Mutating a minibinder against a phage integrase family protein

The target, a Lachnospiraceae phage integrase family protein or possibly one domain of it: MEDEIPLVINYLRENPSLFNYGILFTFQTGLRVGELSALKPSDKHGRIIKVRRIEDKYRNENGKWVITIKEHSKTDAGNRDLILPSSACDTFEEIMKLRQDGEFLFEQNGKRIRGNAFNKHLSRICEKLDIPHRTMHKIRKTYGTTLIDNHVDERFITEQMGHADISTTKKLYYFSNKTRKAKEEQIEQAVYF

The starting binder, 63 residues long: MTKEERDSLQARLEILVNLEMEEVGEKLKDRAFNNGSGVDSSDIDAYVARELRERFEAIARAL

Predicted structure:
């Protein structure tokens, strides 16, 4: 049986580059591609990465499309401390070795790498490997389903994914009482890429 | 099915629905971007996600 995820993961590890490690980091963290594109080197604190901003596309008053960085408000579910598996810490260290100096973690030619550039790069990888087209969002879906399939607490998954709590009546099992170490262990056991 | 099992199933479905709604929202933004709409992308995402979550929650209560 053909398994396309290992093919992509192996390619990313065997071909070190800023783009490829950014895609690998997405497998390991489930970040939205706009959040990945907006990361700064200072966001990583040990086994966590602070998700504080996202690339946003909007049309200004003059009818022109603008791409900018939007800060998450304090009440936004996207404003989160994402717990990392050890593999993501390793990938981040490799990114730090490859990156150019700059404000953002992912820069090329003095400019922030935009989310659509990651998607275009992933599309080229899929063509090279002769597999169906994949998007960075599909990678985020894979992270979410991987956590589900490995029995990570669903409320913790919601926190990791940056999803708003849907119903207050469904807060019977508040995960915030678990220790940081217990959360780290769940992520480490669940994320094996 | 116990109440705990129902709550867990609902939480898993909510995670999956949220992920699907994010994809729908991105598709709507791309369509608006190419067609010249002035709608803020975060407004579209929030609207679609809220509406579907409310309908999904109603379905879950019927289970």
């Amino acid at each position: 049986m053909e398994d396309e995820i290992p093919l992509v993961i192996n390619y990313l590890r065997e071909n070190p580059s800023l783009f490829n490690y950014g895609i690998l980091f997405t497998f390991q963290t489930g970040l939205r591609v706009g959040e990945l594109s907006a990361l700064k080197p200072s966001d990583k604190h040990g086994r966590i990465i602070k998700v504080r901003r996202i690339e946003d596309k909007y049309r200004n008053e003059n009818g022109k499309w603008v791409i900018t960085i939007k800060e998450h408000s304090k009440t936004d579910a996207g404003n989160r401390d994402l717990i990392l598996p050890s593999s993501a810490c390793d990938t981040f260290e490799e990114i730090m070795k490859l990156r150019q100096d700059g404000e953002f973690l992912f820069e090329q030619n003095g400019k922030r790498i935009r989310g659509n550039a990651f998607n275009k790069h992933l599309s080229r990888i899929c063509e090279k490997l002769d597999i169906p087209h994949r998007t960075m969002h599909k990678i985020r879906k894979t992270y979410g389903t991987t956590l589900i399939d490995n029995h990570v607490d669903e409320r913790f998954i919601t926190e990791q994914m940056g999803h708003a709590d849907i119903s207050t009546t469904k807060k019977l099992y508040y995960f915030s009482n678990k220790t940081r170490k217990a959360k780290e262990e769940q992520i480490e056991q669940a994320v094996y890429f | 099915m116990t109440k705990e099992e129902r709550d867990s199933l609902q939480a898993r479905l909510e995670i999956l629905v949220n992920l699907e709604m994010e994809e729908v929202g991105e598709k709507l933004k791309d369509r608006a971007f190419n067609n010249g709409s002035g709608v803020d992308s975060s407004d579209i995402d929030a609207y679609v996600a809220r509406e579907l979550r409310e309908r999904f929650e109603a379905i879950a209560r019927a289970l």

The site has two parts. One is largely helical, with target Ile148, Ile157 and Met161 among the polar His137, Arg140, Lys141 and Glu154. The other is formed by strands carrying target Asp56, Lys57, Arg59 and Trp65. The binder's first helix spans both, followed by a loop and a second helix.

All structures and binding effects here are computed, not measured. Each trial mutates the binder and is compared with the baseline, the best design so far.

1. Could Glu23Thr with Phe33Met boost affinity? In the first helix, Glu23 rests on target His137 and salt-bridges Lys141, while Phe33 lies against target Lys57 and Trp65. No, predicted binding falls. Met33 keeps both partners, but Thr23 only hydrogen-bonds to His137, and binder Leu19 loses target Arg140 and Met161. The missing salt bridge may be responsible.

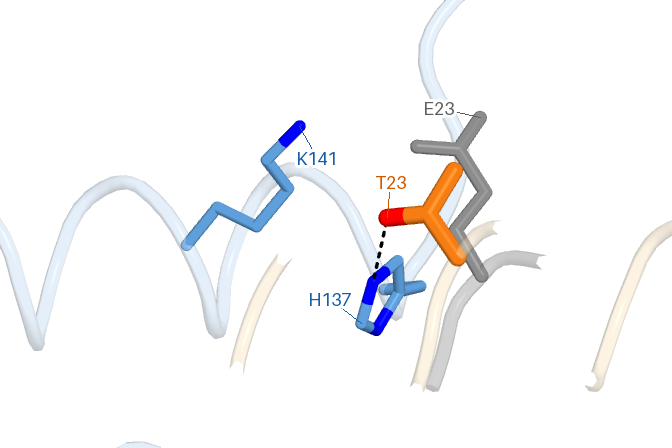
Glu23Thr beside target His137 and Lys141, with the old side chain gray, the new one orange and target residues blue. Throughout, dashed lines are the polar contacts of just the one model drawn; the text follows the consensus of the predictions, so the two can differ.

2. How do Asp30Asn and Arg53Val affect binding? Asp30 salt-bridges target Lys57; Arg53, in the second helix, has no stable partner. Negligibly, most likely. Asn30 hydrogen-bonds to Lys57, Val53 stays clear, and binder Lys29 pairs with target Asp56. A neutral polar group seems adequate at 30, unless that new pair masks a loss.

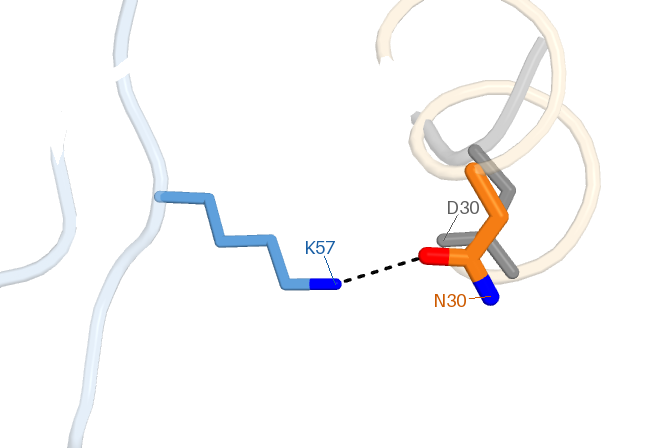
Asp30Asn beside target Lys57.

3. Which way does binding move with Phe33Met alone, replacing the ring against target Lys57 and Trp65? It is predicted to stay flat. Methionine covers the same residues, so a flexible hydrophobic chain apparently suffices. This points to Glu23Thr as the cost in trial 1.

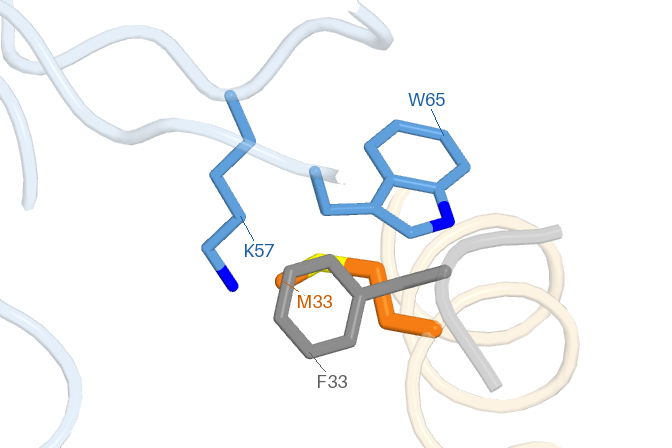
Phe33Met beside target Lys57 and Trp65.

4. Could Ile15Phe with Leu19Thr strengthen binding? Midway along the first helix, Ile15 meets target Ile148, Glu154 and Ile157. Leu19 nestles among target Arg140, Lys141, Met161 and His163, with a backbone hydrogen bond to His137. No, predicted binding drops sharply, and the binder cannot be placed reliably. Phenylalanine may crowd its space, or threonine underfill its own; the trial cannot separate them.

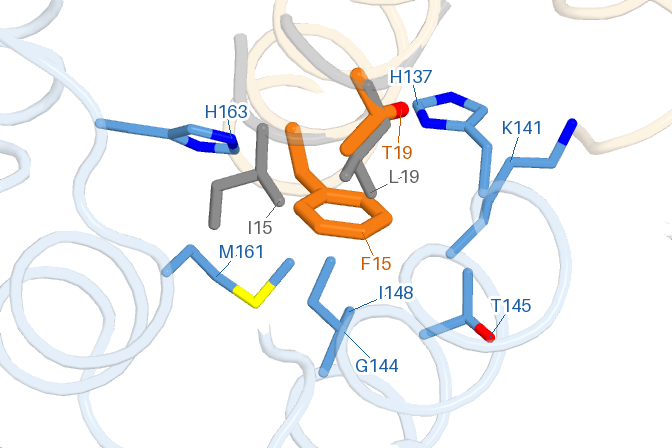
Ile15Phe and Leu19Thr with target residues including Lys141, Ile148, Met161 and His163.

5. What is the impact of Leu16Gln with Ser37Tyr? Leu16 leans on target Ile148, while Ser37, in the loop, grazes target Arg59. Strongly positive, most likely, and this becomes the baseline. Gln16 only brushes target Thr145 and Ile148, but Tyr37 makes a backbone hydrogen bond to target Trp65. Binder Lys29, Phe33 and Gly38 also gain contacts with target Asp56, Val66 and Arg59, respectively. A better-seated loop could explain the gain, though neither mutation is tested alone.

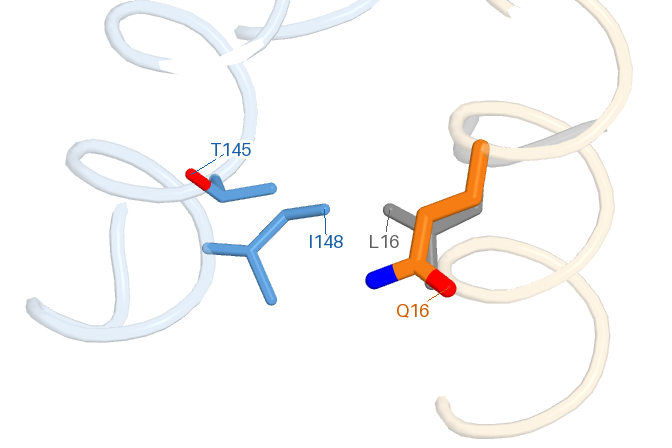
Leu16Gln beside target Thr145 and Ile148.

6. Where does binding go with Gly38Asp, at a loop residue that has a backbone hydrogen bond to target Arg59? Upward, by prediction, and the mutation is kept. Asp38 forms a salt bridge with Arg59, probably helping by offering the arginine a complementary charge that glycine lacks.

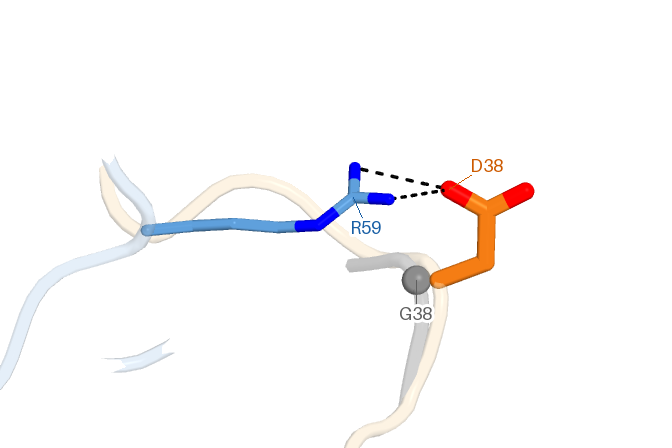
Gly38Asp beside target Arg59.

7. Could Leu19Gln raise affinity, changing the leucine cradled by target Arg140, Lys141, Met161 and His163? No, modelled binding falls steeply, with no dependable placement of the binder. Despite its charged rim, this pocket seems to need a nonpolar occupant, which also fits the result with threonine in trial 4.

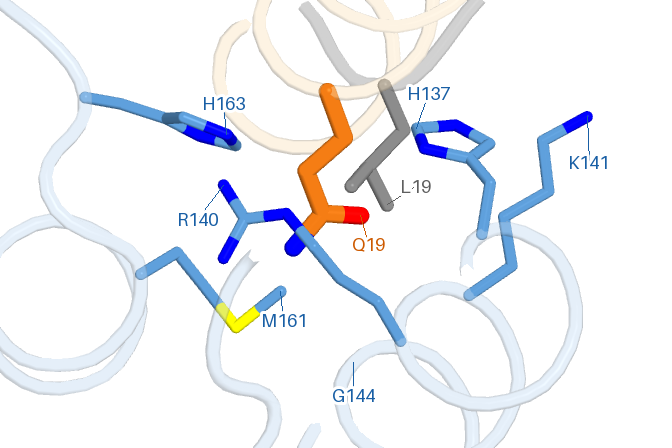
Leu19Gln laid onto the earlier design's pose, near target His137, Arg140, Lys141, Met161 and His163.

8. How would you describe the effect of Tyr37Phe, at the loop residue hydrogen-bonded to target Trp65? Negligible, most likely. Phe37 retains the bond, which runs through the backbone, so the tyrosine hydroxyl appears dispensable. The baseline keeps Tyr37.

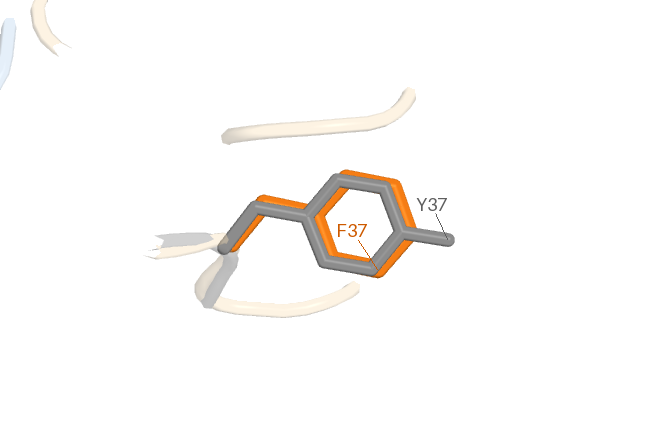
Tyr37Phe, with no target residue close enough to draw.

9. Which direction does binding take with Lys29Asp, at the first-helix lysine paired with target Asp56? Steeply downward, in the prediction. Asp29 finds no lasting partner, and binder Glu14 ends up near the like-charged target Asp165. Binder Arg12, Leu19 and Phe33 also lose contacts with target Glu154, Met161 and Val66, respectively. Turning attraction into repulsion at Asp56 plausibly shifts the whole helix.

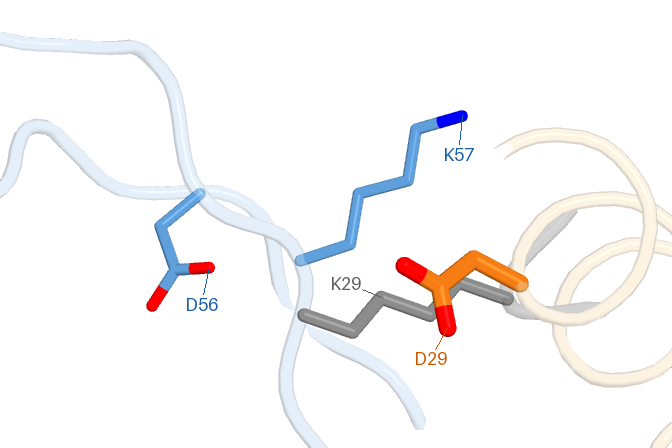
Lys29Asp beside target Asp56 and Lys57.

10. Could Ala32Ile improve binding, enlarging a first-helix side chain that sits against target Trp65? No, it likely weakens binding greatly. Ile32 still touches Trp65, but binder Phe33 loses target Val66, Tyr37 its hydrogen bond and Asp38 its salt bridge. The branched side chain probably wedges the neighboring loop away from the strands.

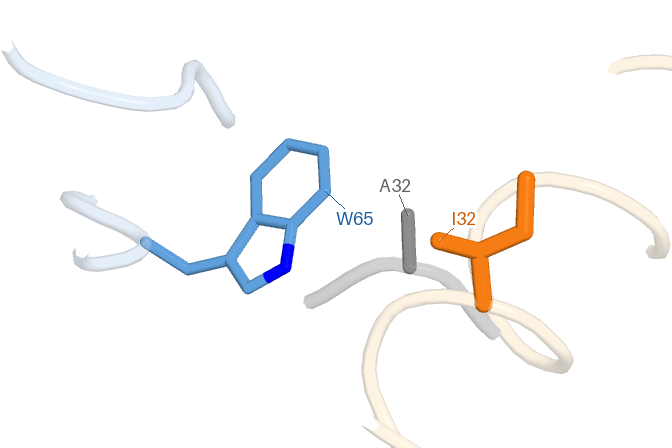
Ala32Ile beside target Trp65.

11. What is the effect of Gln16Leu with Gly36Asn? Gln16 now has no consistent contact, and Gly36, in the loop, skims target Trp65. Positive, most likely, and both enter the baseline. Leu16 regains target Ile148, Asn36 hydrogen-bonds to the Trp65 backbone, and binder Lys29 settles against Trp65. Either mutation could contribute. Leucine's return hints that Ser37Tyr drove the gain in trial 5.

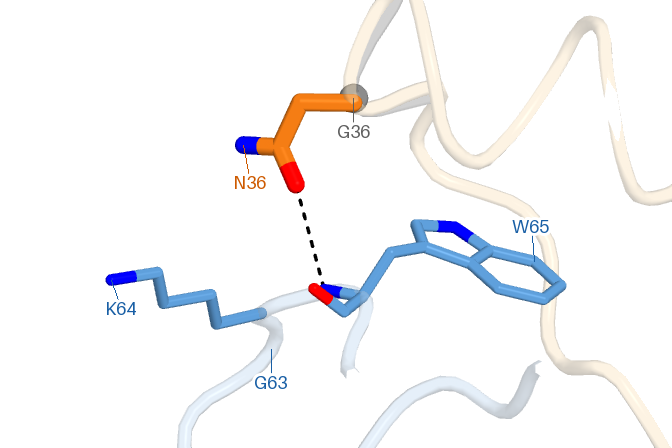
Gly36Asn beside target Gly63, Lys64 and Trp65.

12. Which way does binding move with Glu20Ser and Glu23Asp? Both glutamates salt-bridge target Lys141, and Glu23 also rests on target His137. Downward, by prediction. Ser20 hardly reaches Lys141, Asp23 keeps only His137, and binder Lys29, Asn36 and Ile44 lose contacts with target Trp65. Aspartate preserves the charge but seems too short to deliver it.

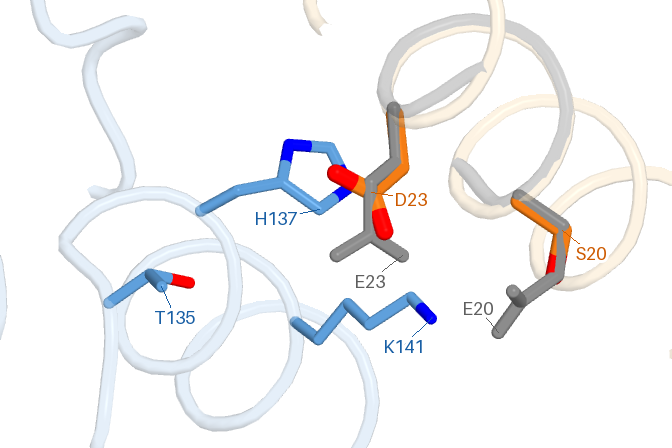
Glu20Ser and Glu23Asp near target Thr135, His137 and Lys141.

13. Could Asp40Trp tighten binding, replacing a loop residue that salt-bridges target Arg59? No, a large loss is predicted. Trp40 finds no stable contact, and binder Phe33, Asn36 and Ser41 lose their contacts with target Val66, Trp65 and Tyr58, respectively. Lost charge and added bulk may both unsettle the loop.

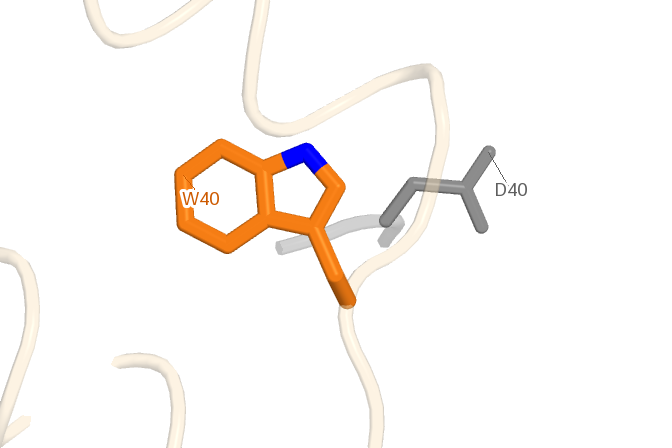
Asp40Trp, with the old binder laid onto the new pose and no target residue close enough to draw.

14. How do Lys3Leu and Glu20Lys affect binding? Lys3, near the start of the first helix, has no regular partner, while Glu20 pairs with target Lys141. Negligibly, most likely. Neither new residue engages the target. The salt bridge from 20 thus looks expendable, suggesting that Glu23Asp mattered more in trial 12.

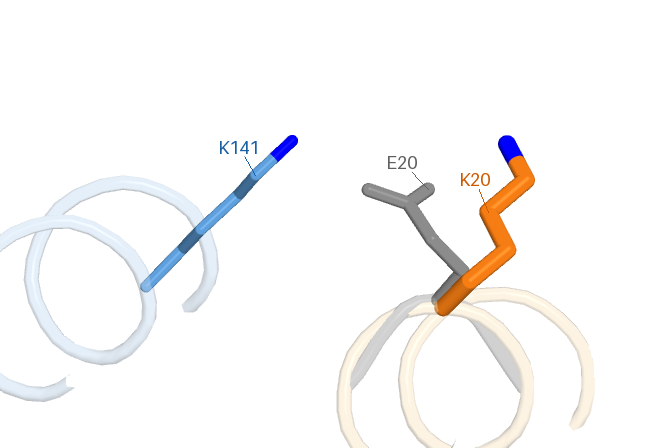
Glu20Lys beside target Lys141.

15. Where does binding go with Phe56Lys, at a second-helix ring that lies on target Ile166? It stays level in the prediction. Lys56 makes only glancing contact with Ile166, while binder Asn18 gains a hydrogen bond to target His163. The ring's contact is probably peripheral, or its loss is offset.

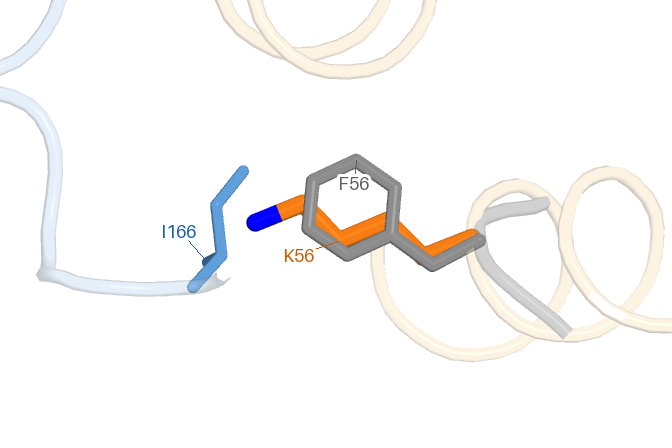
Phe56Lys beside target Ile166.

16. Could Ser8Lys with Arg12Lys boost affinity? Early in the first helix, Ser8 hydrogen-bonds to target Glu154, while Arg12 salt-bridges it and lies against target Ile148. No, binding likely stays level. Lys8 rests on Glu154 without the hydrogen bond, and Lys12 reproduces the arginine's contacts. Either long, positive side chain seems to serve at 12.

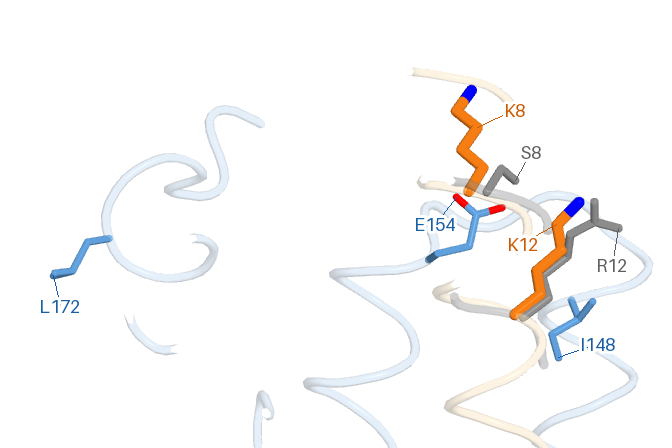
Ser8Lys and Arg12Lys near target Ile148, Glu154 and Leu172.

17. What is the impact of Arg12Pro with Asp30Lys? Arg12 engages target Ile148 and Glu154, and Asp30 pairs with target Lys57. Strongly negative, most likely, with no trustworthy bound arrangement emerging. Proline can break a helix and cannot form the salt bridge, while Lys30 would face a like charge. Either could be responsible.

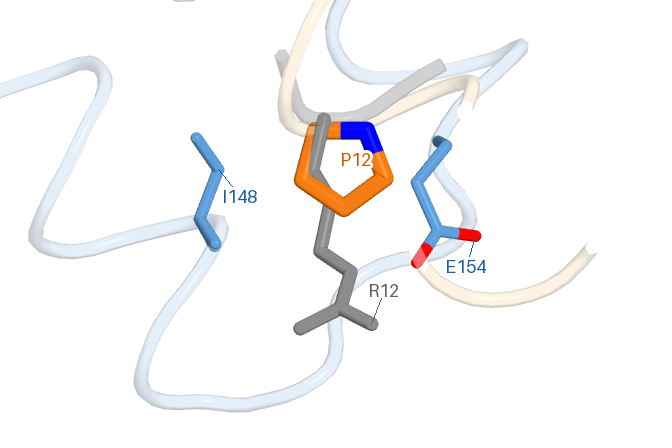
Arg12Pro beside target Ile148 and Glu154.

18. Which direction does binding take with Gln10Ser and Ser41Met? Gln10, in the first helix, has no steady partner; Ser41, opening the second, tucks against target Tyr58 and Trp65. Sharply downward, by prediction. Ser10 touches target Thr168, but Met41 holds no contact. Binder Asn36 and Ile44 lose target Trp65, and Asp40 loses target Arg59. Methionine may be too large here, though it is not tested alone.

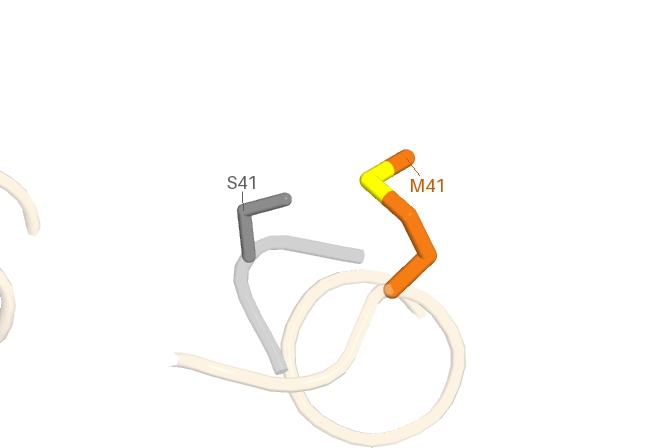
Ser41Met, with the old binder laid onto the new pose and no target residue close enough to draw.

The best design overall comes from trial 11 and carries Gly36Asn, Ser37Tyr and Gly38Asp, with Leu16 restored. Its interface is modelled with confidence, and it is predicted to bind far better than the starting binder.

Final sequence: MTKEERDSLQARLEILVNLEMEEVGEKLKDRAFNNNYDVDSSDIDAYVARELRERFEAIARAL

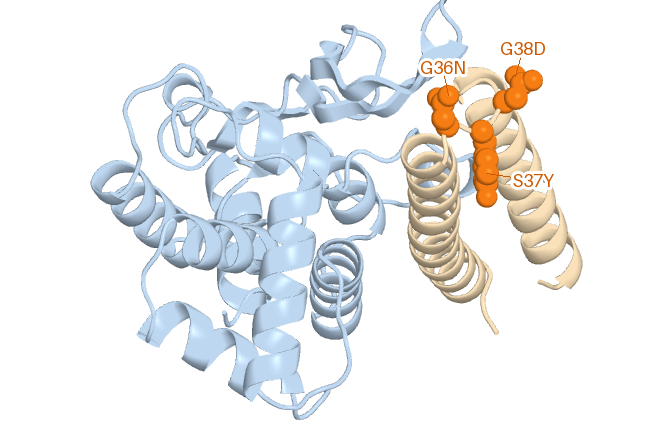
The final complex, with the target pale blue, the binder pale orange and side chains that differ from the start as orange spheres.

At the target's helices, the predictions favor a nonpolar core of binder Leu19, Ile15 and probably Leu16. Around it they favor arginine or lysine at 12 for target Glu154 and a full-length glutamate at 23 for target Lys141. Binder Glu22, never varied, pairs with target Arg32 and Arg140.

At the strands, they favor Lys29 opposite target Asp56, aspartate or asparagine at 30, and phenylalanine or methionine at 33. Small residues at 32 and probably 41 suit target Trp65. The preferred loop has Asn36 and an aromatic residue at 37 for hydrogen bonds to Trp65, with aspartates at 38 and 40 for target Arg59.

The predictions argue against a polar residue at 19, a shortened side chain at 23, an acid at 29 and bulk at 32 or 40. With less certainty, they also disfavor phenylalanine at 15, proline at 12, lysine at 30 and methionine at 41.